# Editing a minibinder against a MarR family regulator

The starting design is an 87-residue helical minibinder that lays its first three helices against a mostly helical patch of its target, a MarR family DNA-binding transcriptional regulator from Pseudomonadota. All structures and binding effects here come from computation, not measurement.

The target, possibly one domain of the full protein: MDYSNTSTALQESGNAATDYDVSAQVGHLLRKAYQRHLAIFGQTIGDPKLTSVQFAVLSASLRLGPSSMSDLGKATAIDAATVRGIIERLRTRELIELTTNLDDRRKSAVVLTDQGRRLVEDTTPAAQRVSDLTMNDLNDVERVAVLFLLRKLCAAESS

The starting design: SGEEQLYDLLGGITRLSDQEAFLKELALQPPRQIPSLHPIFKRVRRRREREGATPEEQAFLDGIERVFRERIARDRAAEREARRRGR

Here is the predicted structure of the unmutated complex.
Amino acid sequence: MDYSNTSTALQESGNAATDYDVSAQVGHLLRKAYQRHLAIFGQTIGDPKLTSVQFAVLSASLRLGPSSMSDLGKATAIDAATVRGIIERLRTRELIELTTNLDDRRKSAVVLTDQGRRLVEDTTPAAQRVSDLTMNDLNDVERVAVLFLLRKLCAAESS
Amino acid sequence: SGEEQLYDLLGGITRLSDQEAFLKELALQPPRQIPSLHPIFKRVRRRREREGATPEEQAFLDGIERVFRERIARDRAAEREARRRGR
């Protein structure tokens, strides 16, 4: 009498690990869609030194005006350590500067330079084309649907 | 077709919070897509109304039409301003 074969047979007949297809999962599809977006951004933006996340931070800074690194991180959905590194690179390129507010003691504000403002203004039309190209294979109804569904996915974390 | 896709999409947007989010997203669409989308929404609206829209469904359809009317008016005003400056 050997009971061990029952356990083995159940394992062989329904192994979730071998039936899992990563290519069918939403996480995989989101990563591929984002990789497509990044490739199109690089080909379209017109400044070979400007990355998608650098543009996002510059664009947020233009919209918000003088603002903290924390506010820029929130506005761009970039974590604090990464946004700090992006800001240092933008500062080295002289696209932003850090100022100290004596009324708020020790608090630095991120401010666009004239060069940074011009770069954002000059590249924004290309950034708008990046969105259109990323969705090029979608019809107008599908574009509304995909954006609506993506926002719904992002909002679900508030329970 | 775009009409059938939209019919199915709207049929799945039944919660008030989802309807509000859809109206916001629709309002954010680029100006060139508004004239393309509006006729499709009008056909789906008429179809749903013929099928006997509930009061909640009708309020959602009315909200959609309100977004289109506001966007069309806003986009035409911006176009007139741009032409006046370009003269």
């Amino acid at each position: 009498m050997d009971y061990s074969n029952t356990s083995t047979a159940l394992q062989e007949s329904g192994n979730a690990a071998t039936d899992y297809d990563v290519s069918a999962q939403v996480g995989h599809l989101l990563r591929k869609a984002y990789q497509r977006h990044l490739a199109i951004f690089g080909q379209t933006i017109g400044d070979p030194k400007l990355t998608s996340v650098q543009f996002a931070v510059l664009s947020a800074s233009l919209r918000l005006g003088p603002s903290s690194m924390s506010d820029l991180g929130k506005a761009t959905a970039i974590d604090a350590a990464t946004v700090r590194g992006i800001i240092e690179r933008l500062r080295t390129r002289e696209l932003i500067e850090l100022t100290t507010n004596l009324d708020d003691r020790r608090k630095s504000a991120v401010v666009l330079t004239d060069q940074g403002r011009r770069l954002v203004e000059d590249t924004t039309p290309a950034a708008q084309r990046v969105s259109d190209l990323t969705m090029n294979d979608l019809n107008d109804v599908e574009r509304v649907a995909v954006l609506f569904l993506l926002r719904k996915l992002c909002a679900a974390e508030s329970s | 077709s775009g009409e059938e896709q939209l019919y199915d999409l709207l049929g799945g947007i039944t919660r008030l919070s989802d309807q509000e989010a859809f109206l916001k997203e629709l309002a954010l669409q680029p100006p060139r897509q508004i004239p393309s989308l509006h006729p499709i929404f009008k056909r789906v609206r008429r179809r749903r109304e013929r099928e006997g829209a509930t009061p909640e469904e009708q309020a959602f359809l009315d909200g959609i039409e309100r977004v289109f009317r506001e966007r069309i008016a806003r986009d035409r005003a911006a176009e007139r301003e741009a032409r006046r400056r370009g003269r």

Binder residues Leu6, Leu37 and Ile40 gather around target Val141, while Ile13, Ala21 and Phe22 meet target Phe148. Polar contacts border these hydrophobic clusters, including salt bridges from binder Asp18, Glu25 and Arg32 to target Lys152, Arg151 and Asp132, respectively. Each step edits the best binder so far, the incumbent, and is compared with it.

## 1. p.Leu37Thr

Binder Leu37, in helix 3, rests against target Asp140 and Val141. The modelled interface after p.Leu37Thr is plausibly far less stable. The variant cannot be placed reliably; threonine, shorter and more polar, probably covers Val141 poorly.

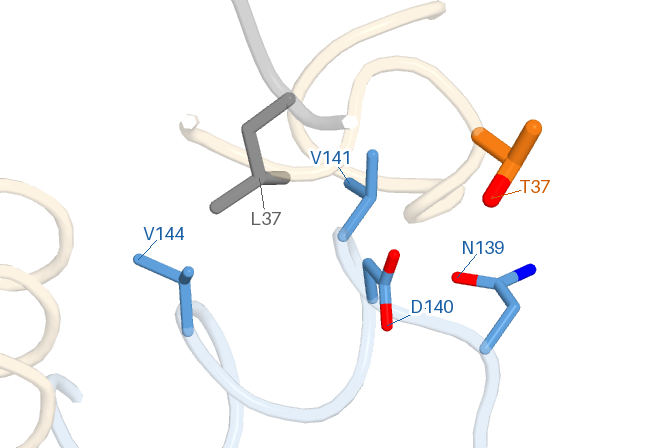
p.Leu37Thr is laid onto the incumbent's pose, with the old side chain gray, the new one orange, and target Asn139, Asp140, Val141 and Val144 blue. Throughout, dashed lines are the polar contacts of just the one model drawn; only those that persist from model to model count as bonds in the text.

## 2. p.Gln5Arg/p.Glu25Val

Binder Gln5, in helix 1, hydrogen-bonds to target Asn139 and Glu142. Glu25, in helix 2, pairs with target Arg151 and lies against Leu147 and Phe148. Predicted affinity for the p.Gln5Arg/p.Glu25Val variant goes down. Its contacts are uncertain. Valine cannot form the salt bridge and arginine may not fit glutamine's site, so either edit could be responsible.

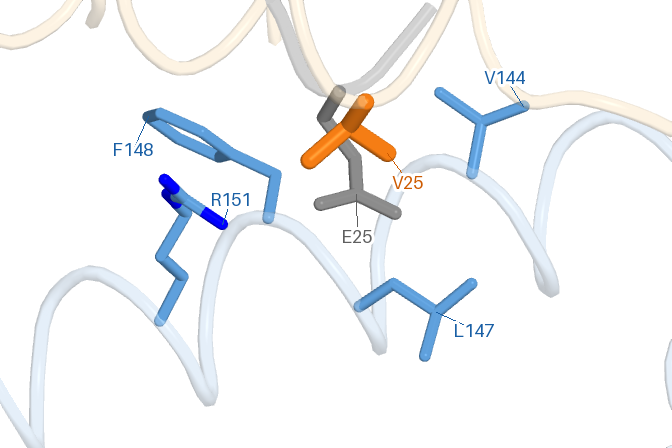
p.Glu25Val is shown with target Val144, Leu147, Phe148 and Arg151.

## 3. p.Asp18Glu/p.Leu37Glu

Binder Asp18, in helix 2, pairs with target Lys152, and Leu37 touches target Asp140 and Val141. Following p.Asp18Glu/p.Leu37Glu, the binder is predicted to bind much more weakly. No dependable arrangement emerges. A carboxylate beside acidic Asp140 and nonpolar Val141 is the likelier problem, though the edits are not separated.

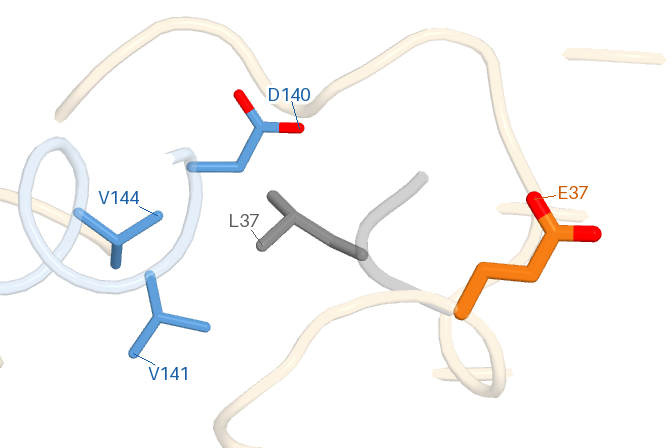
p.Leu37Glu is overlaid on the incumbent's pose beside target Asp140, Val141 and Val144.

## 4. p.Leu37Tyr/p.Ile40Met

Leu37 and Ile40, a turn apart in binder helix 3, both touch target Val141. Relative to the incumbent, p.Leu37Tyr/p.Ile40Met makes the computed interaction much weaker. The docking is unresolved, but a bulky ring and a flexible methionine may spoil a close aliphatic fit.

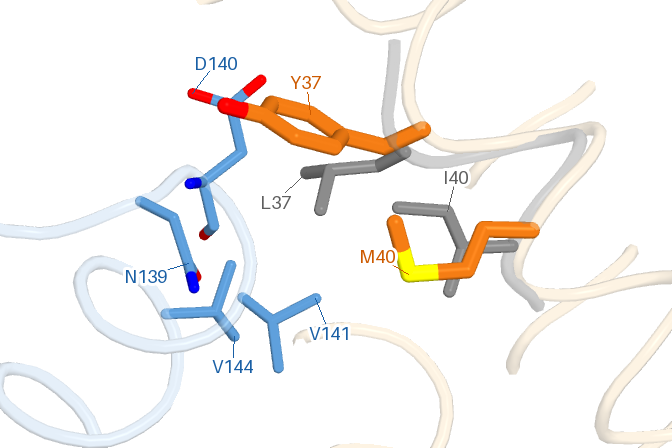
p.Leu37Tyr/p.Ile40Met is overlaid on the incumbent's pose near target Asn139, Asp140, Val141 and Val144.

## 5. p.Glu25Asp

Binder Glu25 reaches across target Leu147 and Phe148 to Arg151. The predicted interface after p.Glu25Asp is plausibly less stable. The new geometry is uncertain. Aspartate keeps the charge but is one methylene shorter, which suggests that reach matters here; its lower helix propensity may also contribute.

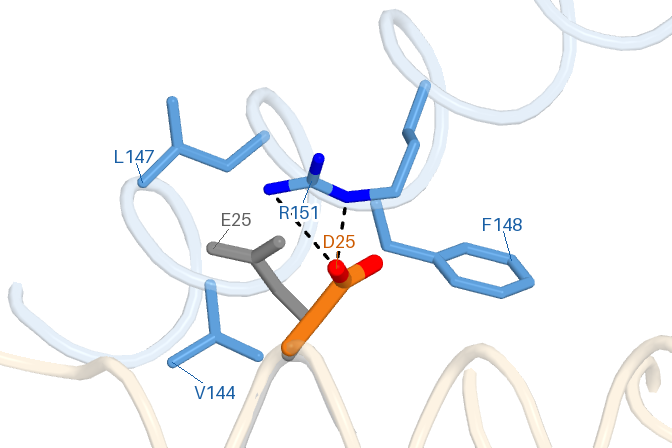
p.Glu25Asp appears with target Val144, Leu147, Phe148 and Arg151.

## 6. p.Gln5Ala/p.Ser36Arg

Binder Gln5 hydrogen-bonds to target Asn139 and Glu142, and Ser36, in helix 3, to target Asp140. Predicted affinity for the p.Gln5Ala/p.Ser36Arg variant falls. It has no clear placement. Alanine cannot make glutamine's side-chain hydrogen bonds, and arginine may be too long for serine's site despite complementing Asp140 in charge.

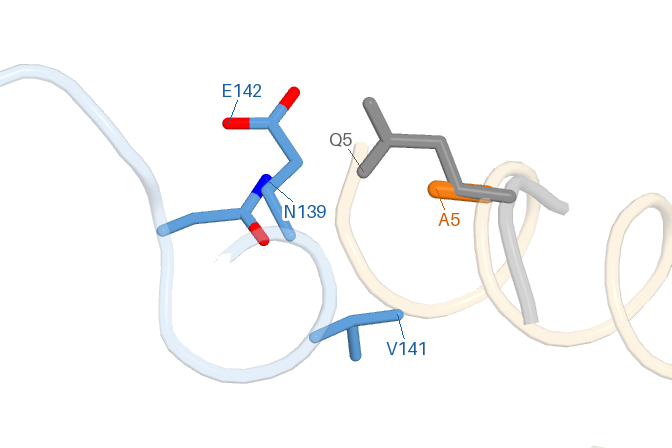
p.Gln5Ala is drawn with target Asn139, Val141 and Glu142.

## 7. p.Asp8Ala

Binder Asp8, in helix 1, makes no lasting contact with the target. Following p.Asp8Ala, the binder is expected to bind more strongly, and this variant replaces the starting design as the incumbent. Ala8 does not engage the target either, so contacts do not explain the gain. Alanine may stabilize the helix.

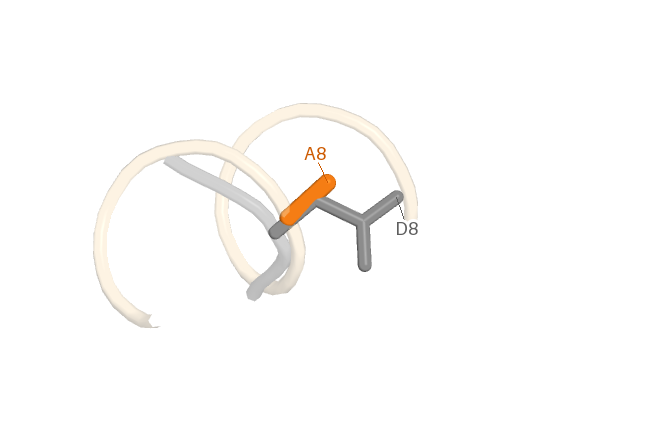
p.Asp8Ala is shown with no target residue near enough to draw.

## 8. p.Leu26Glu

Binder Leu26, in helix 2, only grazes target Val144. Relative to the incumbent, p.Leu26Glu makes the predicted interaction far weaker. The complex is poorly defined. Leucine may support the binder's own packing, and a charge beside a hydrophobic surface could be costly to bury.

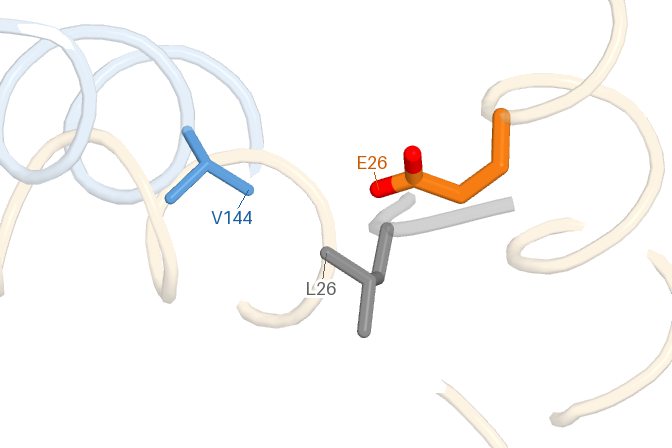
p.Leu26Glu is laid onto the incumbent's pose beside target Val144.

## 9. p.Ala21Leu/p.Glu25Gln

In binder helix 2, Ala21 touches target Phe148, while Glu25 meets target Leu147, Phe148 and Arg151. The modelled interface after p.Ala21Leu/p.Glu25Gln is plausibly more stable, and both edits carry forward.

Leu21 now reaches target Arg151 and Lys152 as well as Phe148. Gln25 keeps glutamate's packing and exchanges the salt bridge for a hydrogen bond to Arg151. Binder Lys24 also comes against Arg151, bringing like charges together. Leucine's wider coverage may help while glutamine preserves the reach, but neither edit is tested alone.

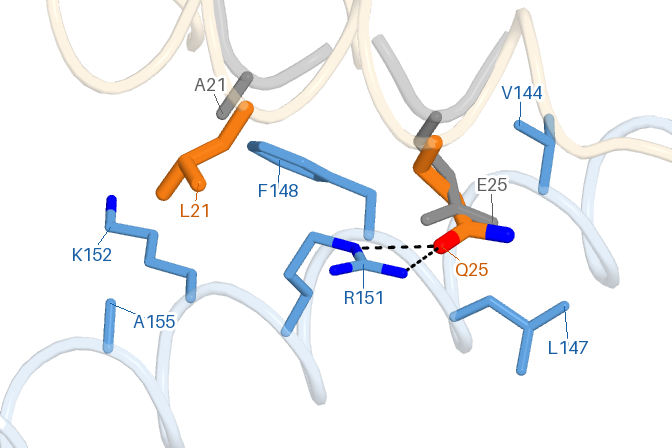
p.Ala21Leu/p.Glu25Gln is shown with target residues including Leu147, Phe148, Arg151 and Lys152.

## 10. p.Leu21Tyr/p.Arg32Val

Binder Leu21 lies against target Phe148, Arg151 and Lys152, and Arg32, in helix 3, pairs with target Asp132. Predicted affinity for the p.Leu21Tyr/p.Arg32Val variant drops sharply. New contacts cannot be assigned. Tyrosine may crowd leucine's site, and valine offers Asp132 no polar partner.

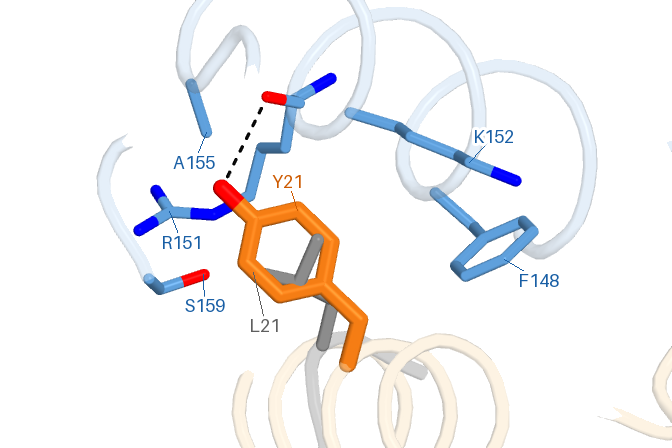
p.Leu21Tyr appears with target Phe148, Arg151, Lys152, Ala155 and Ser159.

## 11. p.Leu9His

Binder Leu9, in helix 1, sits against target Ala145. Following p.Leu9His, the binder is predicted to bind more weakly. His9 touches target Phe148 and Leu149 as well as Ala145, so lost contact is not the explanation. A polar ring probably suits this nonpolar patch less well than leucine.

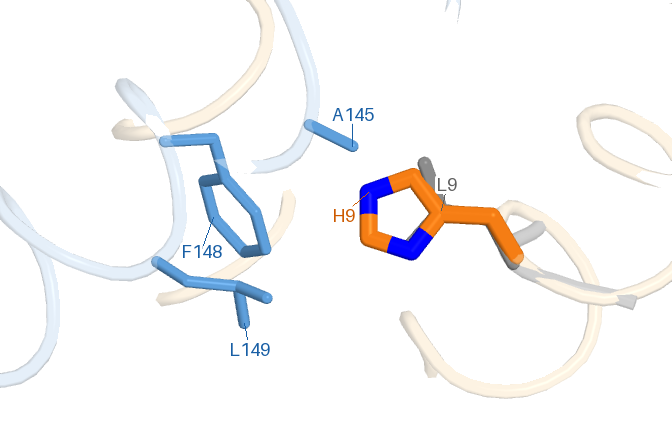
p.Leu9His is drawn with target Ala145, Phe148 and Leu149.

## 12. p.Gly2Gln/p.Lys24Glu

Binder Gly2, in helix 1, just brushes target Val141, while Lys24, in helix 2, lies against the similarly charged target Arg151. Relative to the incumbent, p.Gly2Gln/p.Lys24Glu makes the computed interaction stronger, and both edits are kept.

Gln2 rests on target Asn139 and Val141, and Glu24 forms a salt bridge with Arg151. That arginine now lies against binder Gln25 instead of Leu21. Turning repulsion into attraction is a likely benefit, although Gln2 may share the credit.

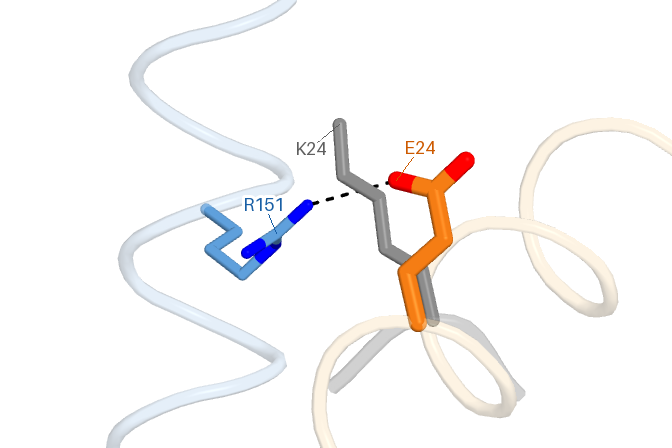
p.Lys24Glu is shown beside target Arg151.

## 13. p.Glu24Ile/p.Arg32Asn

Binder Glu24 pairs with target Arg151, and Arg32 with target Asp132, close to the target's positive Arg143. The modelled interface after p.Glu24Ile/p.Arg32Asn is plausibly much less stable. The binder's position becomes uncertain, perhaps because neither salt bridge can form.

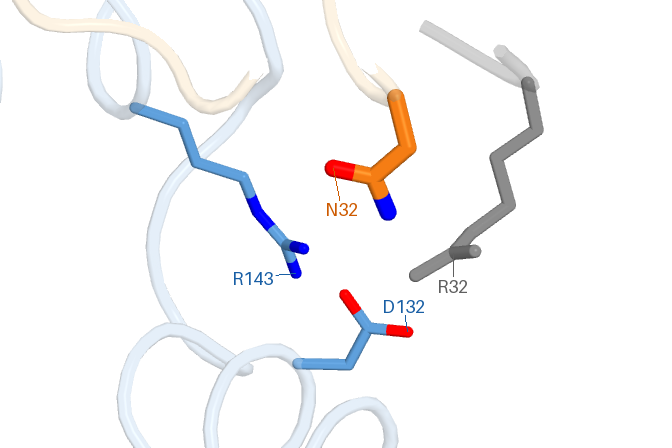
p.Arg32Asn is overlaid on the incumbent's pose near target Asp132 and Arg143.

## 14. p.Gln25Asn/p.Leu37Ser

Binder Gln25 touches target Leu147 and Phe148 and hydrogen-bonds to Arg151, while Leu37 covers target Asp140 and Val141. Predicted affinity for the p.Gln25Asn/p.Leu37Ser variant falls steeply. No trustworthy complex results. Both side chains shorten, echoing steps 1 and 5, so both sites probably lose contact.

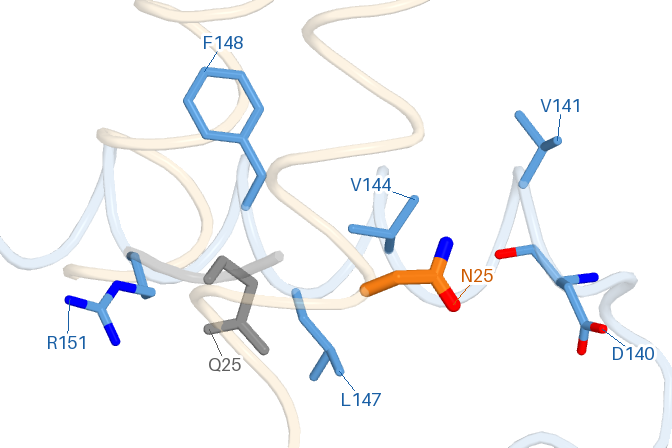
p.Gln25Asn is laid onto the incumbent's pose, with target residues including Leu147, Phe148 and Arg151.

## 15. p.Phe22Met/p.Gln29Tyr

Binder Phe22, in helix 2, touches target Val144 and Phe148; Gln29, in the following loop, also meets Val144. Following p.Phe22Met/p.Gln29Tyr, the binder is expected to bind more weakly.

Met22 keeps the same partners. Tyr29 hydrogen-bonds to the backbone of target Asp140 and lies against Arg143, Val144 and Leu147. Other contacts form around target Asp140, Val141 and Val144, but binder Leu9 and Gln25 lose touch with target Phe148. Poorer enclosure of that ring may outweigh the additions.

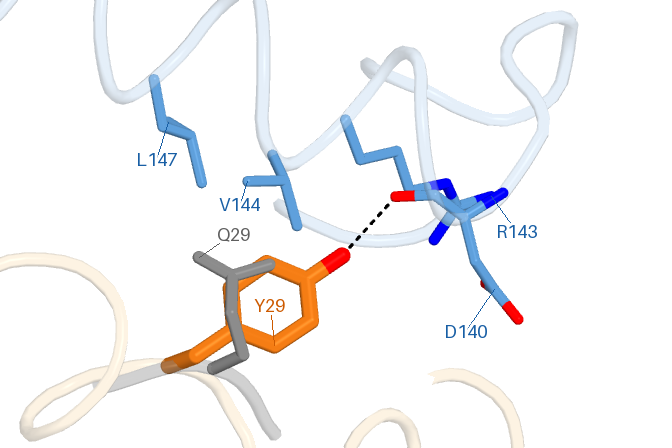
p.Gln29Tyr appears with target Asp140, Arg143, Val144 and Leu147.

## 16. p.Arg32Tyr

Binder Arg32 bridges to target Asp132 while sitting near target Arg143. Relative to the incumbent, p.Arg32Tyr makes the predicted interaction neither clearly stronger nor weaker, and arginine stays. Tyr32 leans on Asp132 and hydrogen-bonds to it. This, with relief from the repulsion by Arg143, may offset the lost salt bridge.

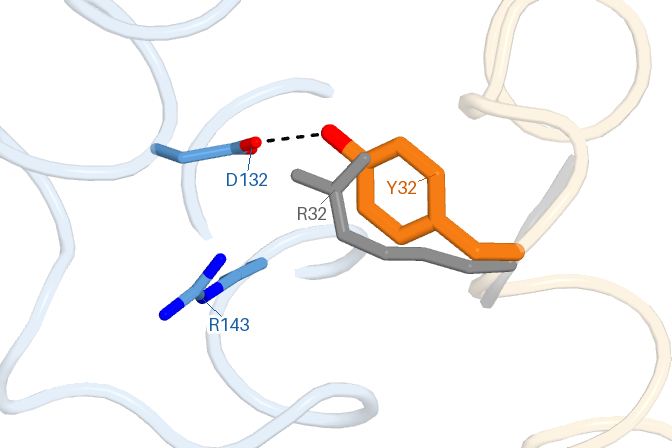
p.Arg32Tyr is drawn with target Asp132 and Arg143.

## 17. p.Gln58Arg

Binder Gln58, in helix 4, has no consistent partner on the target. The modelled interface after p.Gln58Arg is plausibly about as stable as before, so the incumbent stands. Arg58 also lacks a partner, which probably explains the indifference.

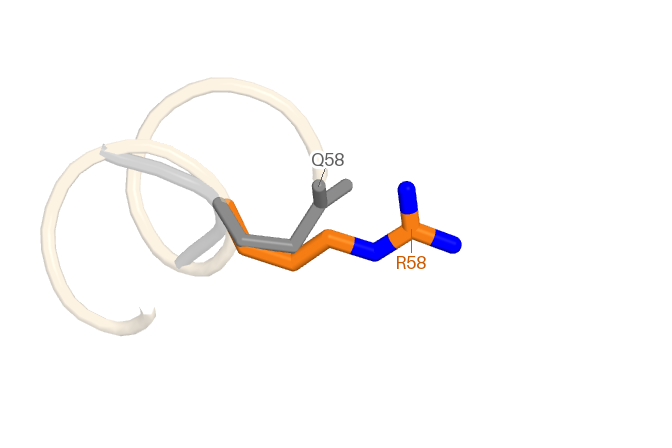
p.Gln58Arg is shown with no target residue within drawing range.

## The resulting design

The best design comes from step 12 and carries p.Gly2Gln/p.Asp8Ala/p.Ala21Leu/p.Lys24Glu/p.Glu25Gln. Its interface is confidently modelled, and its predicted binding is far better than the starting design's.

Its sequence: SQEEQLYALLGGITRLSDQELFLEQLALQPPRQIPSLHPIFKRVRRRREREGATPEEQAFLDGIERVFRERIARDRAAEREARRRGR

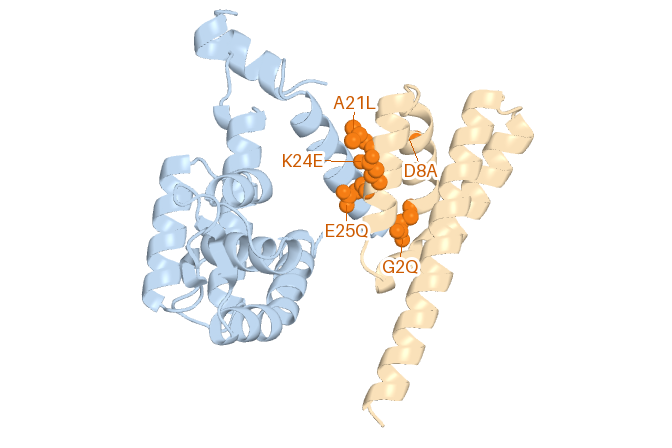
The final complex shows the target in pale blue, the binder in pale orange, and side chains that differ from the start as orange spheres.

## What this target wants from a binder

The predictions favor close hydrophobic cover along target Val141, Val144, Ala145 and Phe148. Binder Leu6, Leu37 and Ile40 surround Val141, while Leu9, Ile13, Leu21 and Phe22 enclose Phe148. Leucine is favored at binder positions 9, 26 and 37, where single polar replacements lower predicted binding, severely at 26 and 37.

Around this core, they favor polar side chains of suitable length and charge: binder Glu24 and Gln25 for target Arg151, Gln5 for target Asn139 and Glu142, and a long hydrogen-bond donor, arginine or tyrosine, at position 32 for target Asp132. The best design also retains Asp18 for target Lys152 and Ser36 for target Asp140, and adds Gln2 at the edge and Ala8 outside the contact surface. The gains at positions 2, 21, 24 and 25 rest on paired edits.

The predictions argue against shortening position 25, placing polar groups in the hydrophobic core and, less certainly, introducing bulky rings at 21 or 37, setting a positive charge beside target Arg151, or adding contacts at the expense of those with target Phe148.